# Fitting a nanobody to an ABM domain-containing protein

This site mixes greasy and charged chemistry. Leucine, valine and phenylalanine side chains from the target's helices and strands lie among arginines, lysines and aspartates, so a binder has to cover the nonpolar surface while accommodating the charges around it. The target is an ABM domain-containing protein from unclassified Gemmatimonadota. All structures and binding effects here are computed, and none is measured.

Target sequence: MITITAQFTMKAGATSLALARVAAVRRQTDREQPGALVYLVHRLLDARKRPTRTLVFYECYRDRKALQAHLDSSSWKALVKGWSDCFEGTPKDIQVTFLARLAGFAHLEAPGTLR

Starting nanobody: QVQLQESGGGLVQAGGSLRLSCAASGSDLMIFTAGWYRQAPGKEREFVAGIYLGVYKYYADSVKGRFTISRDNAKNTVYLQMNSLKPEDTAVYYCAVDGVPDDDDDDKDAVLEEYWGQGTQVTVSS

Modelled complex:
Amino acid sequence: MITITAQFTMKAGATSLALARVAAVRRQTDREQPGALVYLVHRLLDARKRPTRTLVFYECYRDRKALQAHLDSSSWKALVKGWSDCFEGTPKDIQVTFLARLAGFAHLEAPGTLR
Amino acid sequence: QVQLQESGGGLVQAGGSLRLSCAASGSDLMIFTAGWYRQAPGKEREFVAGIYLGVYKYYADSVKGRFTISRDNAKNTVYLQMNSLKPEDTAVYYCAVDGVPDDDDDDKDAVLEEYWGQGTQVTVSS
């Protein structure tokens, strides 16, 4: 099991484009990568609980092969190739942190269809 | 046990080309980041080129446009194509990788570890 967080910031004035490209990555990951077990996209909240332009991802992969398949995916590559259109800095500014899970559970209250 | 092995160094005339390879032993290392560094006699080790998150390539200004880093995921191998070589490129070249080794144990969750090669000499004659 590989658990990571990723963090990076959308450019002011380009958040709709940034979110659309992130959604494309999420949808391809869900559709094509069965080894991607968790892929959650968040906006960081400020001190007043307001969404910022910073995105935080929580991701779980079955194994190294599953993580590699995600990094090799066309939507991820396209997001990195077009980075300067909608994200601050360069791809080197993506903060990736590896986590070792001690314990936990997930209760997903999804209102819709799971297919 | 993961070990990195550089190859492809040697003596070349100015203006020539070399291709360095860095192979990770053990088919089970997932390379997360990779880079090339160099150290000339009497100087500190300096960054040359890197790949971040599988796809993002970046270079030191001194080699930009002349050197190309690449990776073959199937072979667990990182390459440095060096063109238009100059005498100031003379150095020992080191491969460095941040990777996820094989985890045969549930308690060995995704640990990103740093690995270095032994270095390969590149000498560019005038």

Numbering runs sequentially along each chain, without an antibody scheme. Each step changes the parent, meaning the best design so far.

## 1. Changes across all three loops

Swapped into the parent, I31->L + Y52->W + Y56->T + D102->A greatly impairs predicted binding. No reliable pose emerges. In the parent, Y52 and Y56 cover target P91 and K92, D102 forms a salt bridge with target R64, and I31 only grazes target Q68. Reshaping the tyrosine pair or removing the acid could each be costly.

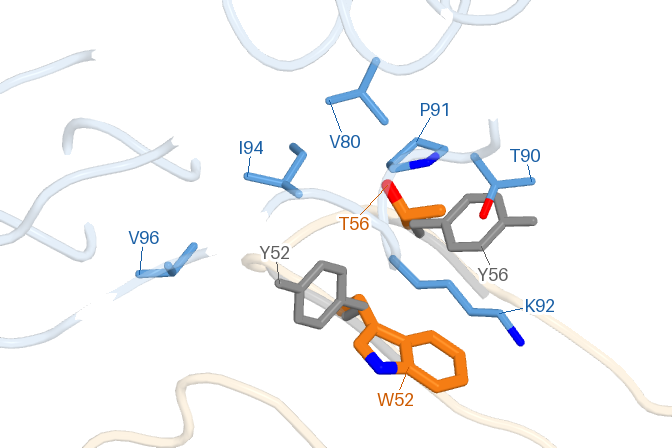
Y52->W and Y56->T near target P91, K92 and I94, with old side chains gray, new ones orange and target residues blue. Throughout, dashed lines are the polar contacts of just the one model drawn; the text follows the consensus of the predictions, so the two can differ.

## 2. Positions 58 and 103

Y58->K + D103->S has a strongly unfavorable predicted effect, leaving the pose uncertain. Y58 in CDR2 rests against target K92, while D103 in CDR3 has no steady partner. Replacing the ring with a positive charge beside a lysine is a plausible cause.

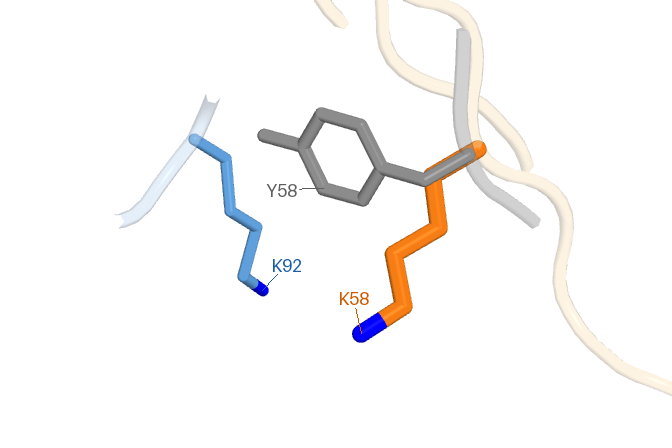
Y58->K beside target K92.

## 3. Neighbors in CDR3

The modelled interface after V100->F + P101->D is about as stable as before. The larger F100 keeps valine's contacts with target R64 and F98 and reaches target I2, but a backbone hydrogen bond to R64 disappears. Position 101 only brushes R64 either way. Gain and loss may cancel, and the starting design remains the parent.

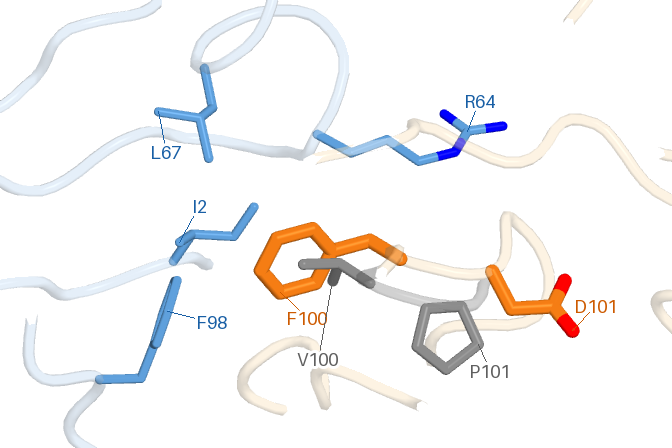
V100->F and P101->D near target I2, R64 and F98.

## 4. Nonpolar residues in CDR1 and CDR2

Following I31->Y + F32->M + Y52->W + V55->M, the binder is predicted to bind far more weakly, with no dependable pose. The parent's F32 sits against target L67, L71, V96 and F98, a nonpolar patch that flexible methionine may fill less well. Y52 and V55, which touches target K77 and V80, also grow, so the cause is unresolved.

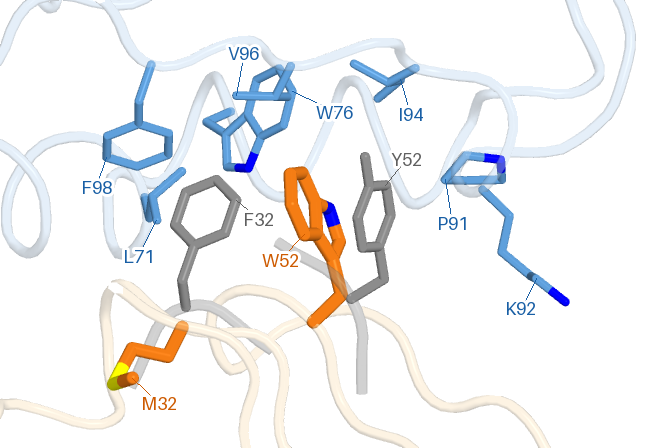
Y52->W and F32->M, laid onto the parent's pose, near target L71, P91, I94 and F98.

## 5. Positions 29 and 52

L29->K + Y52->F is predicted to be highly unfavorable. The complex cannot be modelled with confidence. Phenylalanine lacks the hydroxyl with which Y52 probably hydrogen-bonds to the backbone of target I94. However, K29 also puts a positive charge where leucine skims target R64, and either change could be responsible.

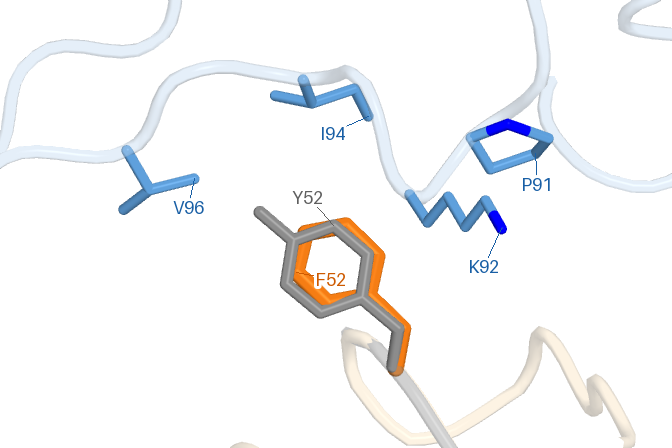
Y52->F near target P91, K92 and I94.

## 6. The CDR2 tip and position 101

In the parent, L53->F + V55->W + Y56->I + P101->Q sharply reduces predicted binding and yields no trustworthy pose. L53 normally lies against target W76, I94 and V96, and V55 against target K77 and V80. Two bulky rings may crowd this surface, while I56 gives up the ring covering target T90, P91 and K92.

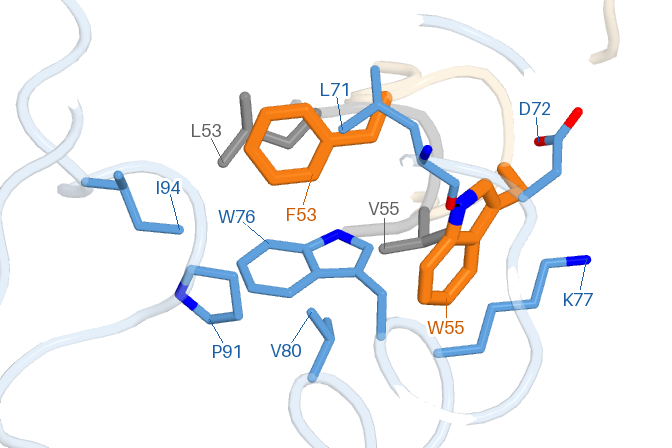
L53->F and V55->W near target W76, K77, V80 and I94.

## 7. Moving tyrosines among the loops

The computed effect of M30->Y + Y52->V + V100->Y + D109->I is severely unfavorable. Again the pose is undetermined. The parent's M30 and V100 both touch target R64, so two tyrosines might compete for space there. Valine at 52 also offers neither ring nor hydroxyl, and I109 replaces an acid beside target A100.

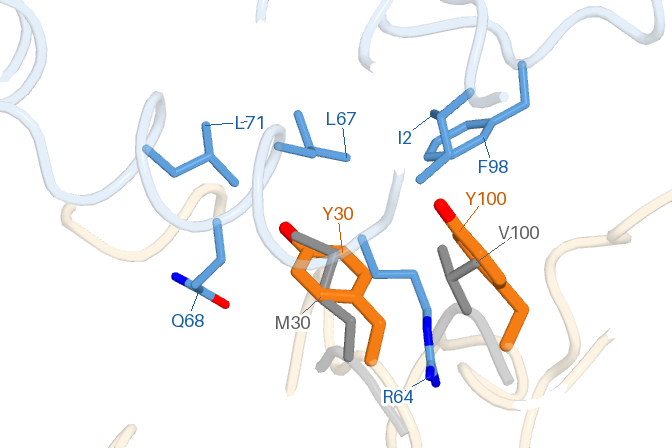
M30->Y and V100->Y, laid onto the parent's pose, near target R64, L67, Q68 and F98.

## 8. Positions 54 and 110

The modelled interface after G54->R + A110->P is more stable. Glycine in CDR2 has no steady contact, whereas R54 lies along target Q68 and L71 and forms a salt bridge with target D72. The binder's framework R71 also turns from Q68 to D72. P110 touches target I2 just as alanine does.

Arginine suits a nonpolar stretch that ends in an acid, making it the likelier contributor, though it is not tested alone. The gain comes despite lost contacts with target W76 and A100, and this design becomes the parent.

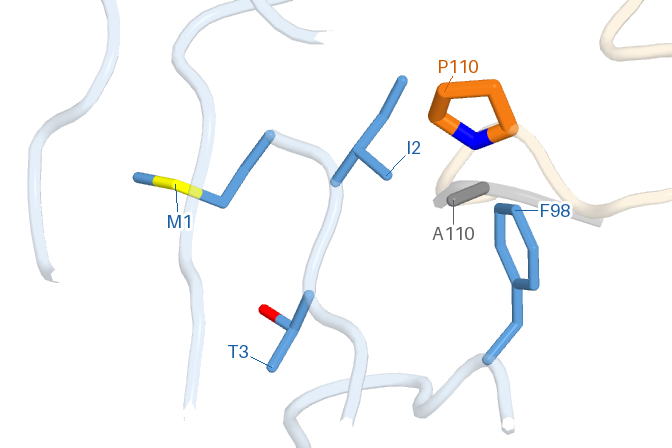
A110->P near target M1, I2 and F98.

## 9. Polar and smaller side chains

Following M30->N + V55->D + Y58->E + L112->V, predicted binding is much weaker, and no convincing pose is found. Each change shrinks a packing side chain or makes it polar: M30 on target R64, L67 and Q68, V55 on K77 and V80, Y58 on K92, and L112 on F98. Placing acids near those target lysines apparently does not compensate.

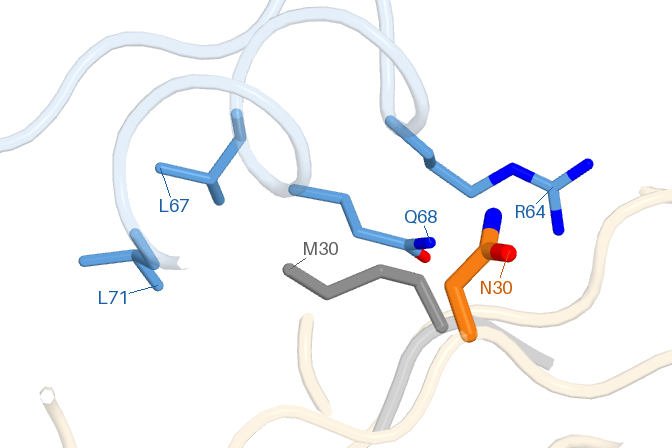
M30->N, laid onto the parent's pose, near target R64, L67 and Q68.

## 10. Position 55 and the CDR3 flanks

V55->I + D102->S + D109->T + L112->H is roughly neutral for predicted binding, so the parent stays. I55 keeps valine's contacts with target K77 and V80. S102 scarcely reaches target R64, and T109 and H112 have no steady partners. The loop seems to compensate, as V100 picks up target I2 and L67, and P101 replaces L112 on target F98.

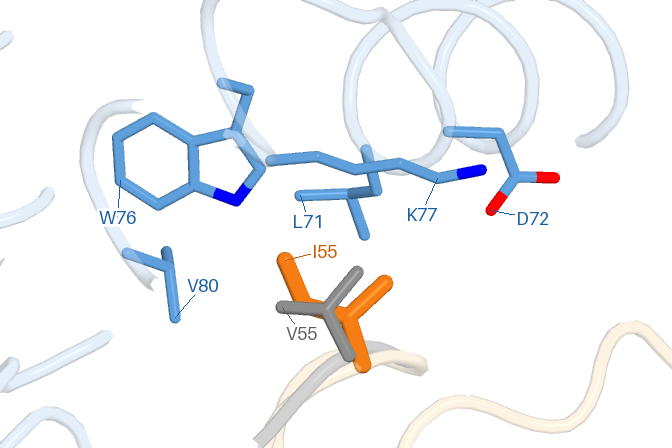
V55->I near target W76, K77 and V80.

## 11. Three CDR2 positions and position 100

Introduced into the parent, Y52->R + R54->S + Y56->W + V100->L greatly weakens predicted binding. R52 hydrogen-bonds to the backbone of target P91, K92 and I94 but loses tyrosine's packing. S54 reaches target D72 with only a hydrogen bond, and both salt bridges to that acid vanish. W56 trades target K92 for T90, and L100 adds target I2. The new contacts seem a poor exchange for the lost packing and charge pairing.

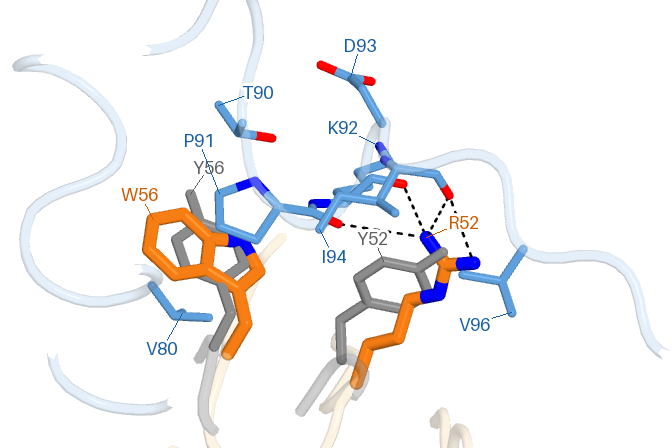
Y52->R and Y56->W near target T90, P91, K92 and I94.

## 12. Position 33 and late CDR3

T33->N + K108->D + E113->K + E114->S has a favorable predicted effect. None of these positions touches the target steadily, before or after. Nearby, V111 gains target F98 and P110 leaves target I2. The contacts do not explain the gain, which might reflect altered loop shape or charge distribution. All four changes carry forward.

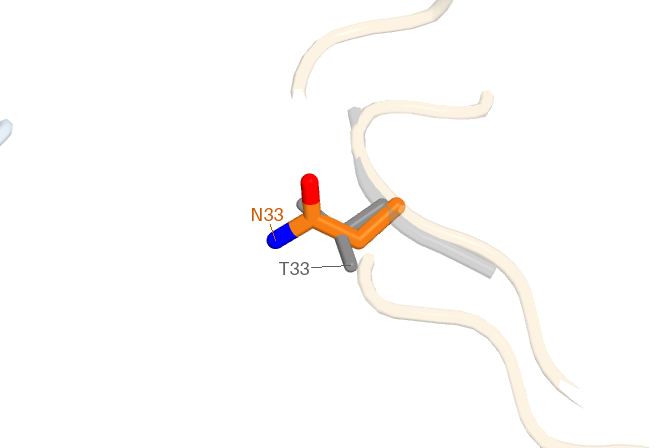
T33->N, with no target residue close enough to be drawn.

## 13. Two aromatic positions

The modelled interface after F32->T + Y58->R is less stable. Small, polar T32 abandons the nonpolar patch, only skimming target L71, and R58 touches target T90 instead of K92. The pose shifts: Y52 loses its hydrogen bond to target I94, and L53 slides from target I94 and V96 toward W76, V80 and P91. The two rings probably help hold the binder in register.

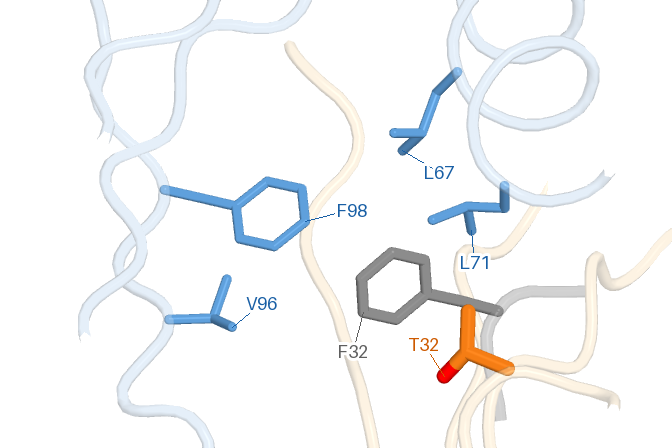
F32->T near target L67, L71, V96 and F98.

## 14. Both sides of CDR3

Following V100->F + P110->E, the binder is predicted to bind more strongly. V100 touches only target R64, whereas F100 also covers I2, L67 and F98. P110 has no steady contact, but E110 lies against target I2, D63 and R64, hydrogen-bonds to the R64 backbone and pairs its own backbone with that of target M1. D109 gains a hydrogen bond to the backbone of target R101.

These gains appear to outweigh losses at binder D28, F32 and V111. F100 is part of a neutral pair in step 3, so the benefit may depend on E110 or on the revised loop. This design is the new parent.

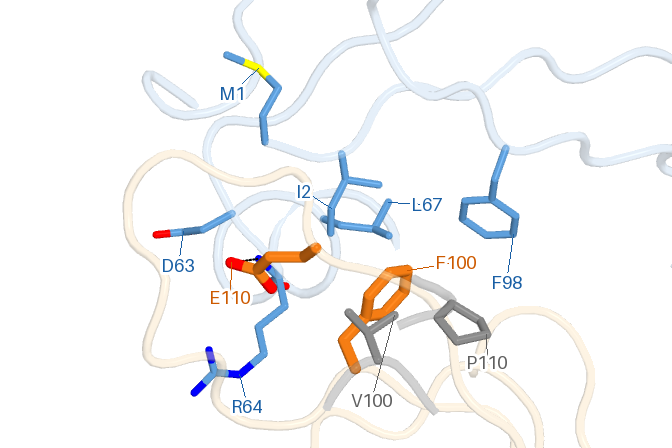
V100->F and P110->E near target M1, I2, R64 and F98.

## 15. Two CDR3 aspartates

D102->I + D108->L is unfavorable for predicted binding. I102 still touches target R64 but cannot keep the salt bridge, and L108's new backbone hydrogen bond to target M1 seems not to make up for it. Serine at 102 is tolerated in step 10, but that parent shows no salt bridge there to lose.

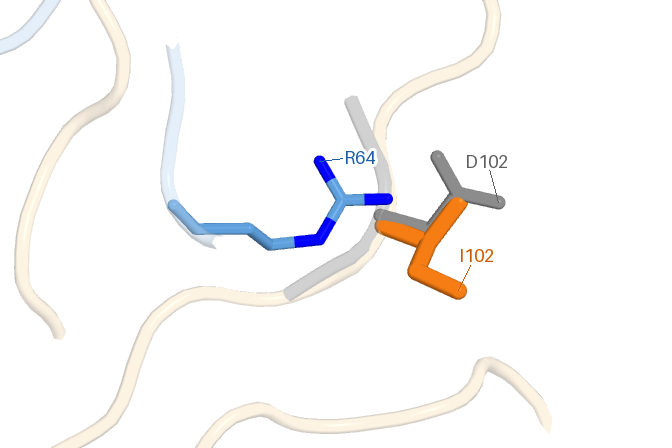
D102->I beside target R64.

## 16. Positions 57 and 110

Applied to the parent, K57->T + E110->K impairs predicted binding. Position 57 has no steady contact in either form. K110 retains only target I2, losing glutamate's contacts with target M1, D63 and R64. Although D28 and F100 gain backbone hydrogen bonds to R64, reversing the charge near that arginine is the likely cost.

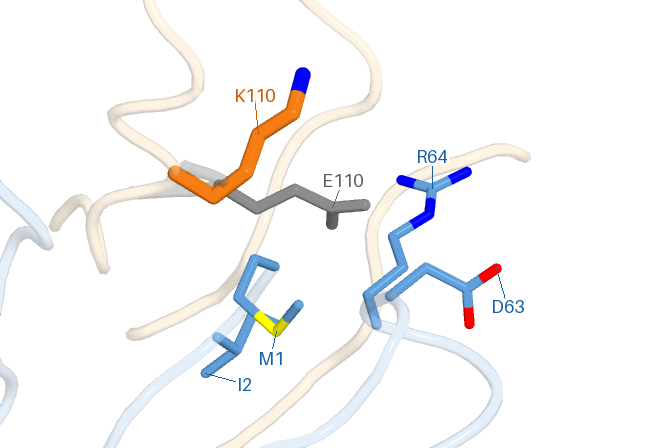
E110->K near target M1, I2, D63 and R64.

## 17. Larger side chains at the margins

The predicted effect of D28->E + Y58->W + P101->Y + D108->V is unfavorable. E28 keeps the salt bridge to target R64 and adds a backbone hydrogen bond, W58 stays on target K92, Y101 hardly meets R64, and V108 bonds to the backbone of target M1. With contacts kept or gained, they offer no explanation for the decline.

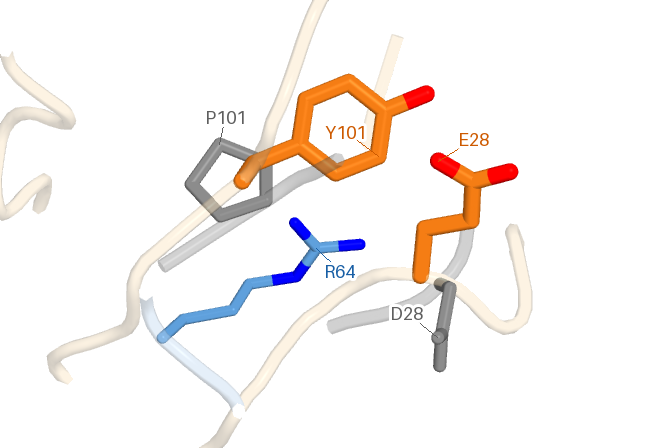
D28->E and P101->Y near target R64.

## 18. Positions 103 and 109

The modelled interface after D103->Q + D109->E is about as stable as before. Position 103 remains at the fringe of target R64. E109 exchanges the hydrogen bond to target R101 for packing on target M1, whose backbone also pairs with binder D108. The trade looks even, and the parent stays.

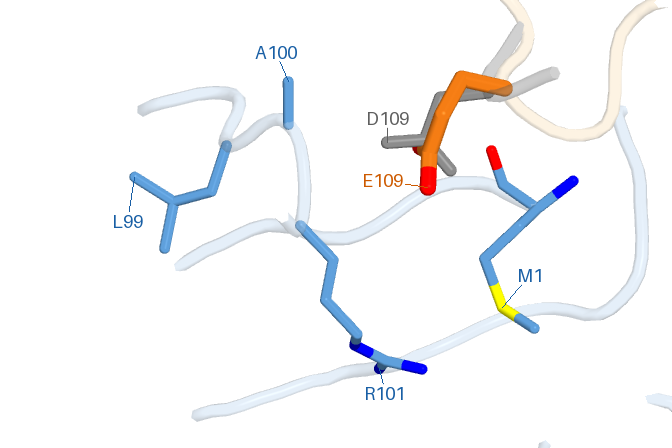
D109->E near target M1, A100 and R101.

## The resulting design

The best design comes from step 14 and carries T33->N + G54->R + V100->F + K108->D + P110->E + E113->K + E114->S. It is predicted to bind far better than the start, with a confidently modelled interface.

Final sequence: QVQLQESGGGLVQAGGSLRLSCAASGSDLMIFNAGWYRQAPGKEREFVAGIYLRVYKYYADSVKGRFTISRDNAKNTVYLQMNSLKPEDTAVYYCAVDGFPDDDDDDDDEVLKSYWGQGTQVTVSS

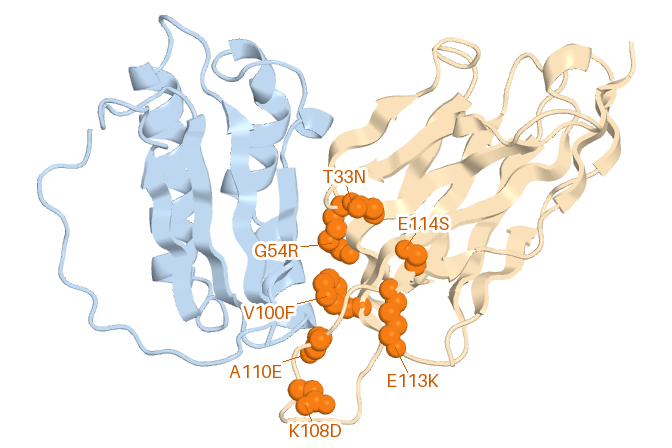
The final complex, with the target pale blue, the binder pale orange and side chains that differ from the start as orange spheres.

## What this target wants

The predictions favor a nonpolar center, with binder M30, F32 and F100 together covering target I2, L67, L71 and F98, and L53 on target I94 and V96. They also favor Y52, whose ring covers target P91 and K92 while it hydrogen-bonds to the I94 backbone. Every variant replacing it fares far worse, though always with other changes present. Tyrosines at 56 and 58 extend that cover, and valine or isoleucine suits position 55.

Around this center, the predictions favor matched charges: R54 toward target D72, and acids at binder 28, 102 and 110 around target R64. Binder positions 103 and 109 appear more forgiving.

The models argue against small polar replacements at 30 and 32, bulky rings at 53 and 55, and positive charges at 58 or 110. Since every step combines changes, these preferences remain inferences, and additional hydrogen bonds alone do not reliably improve predicted binding.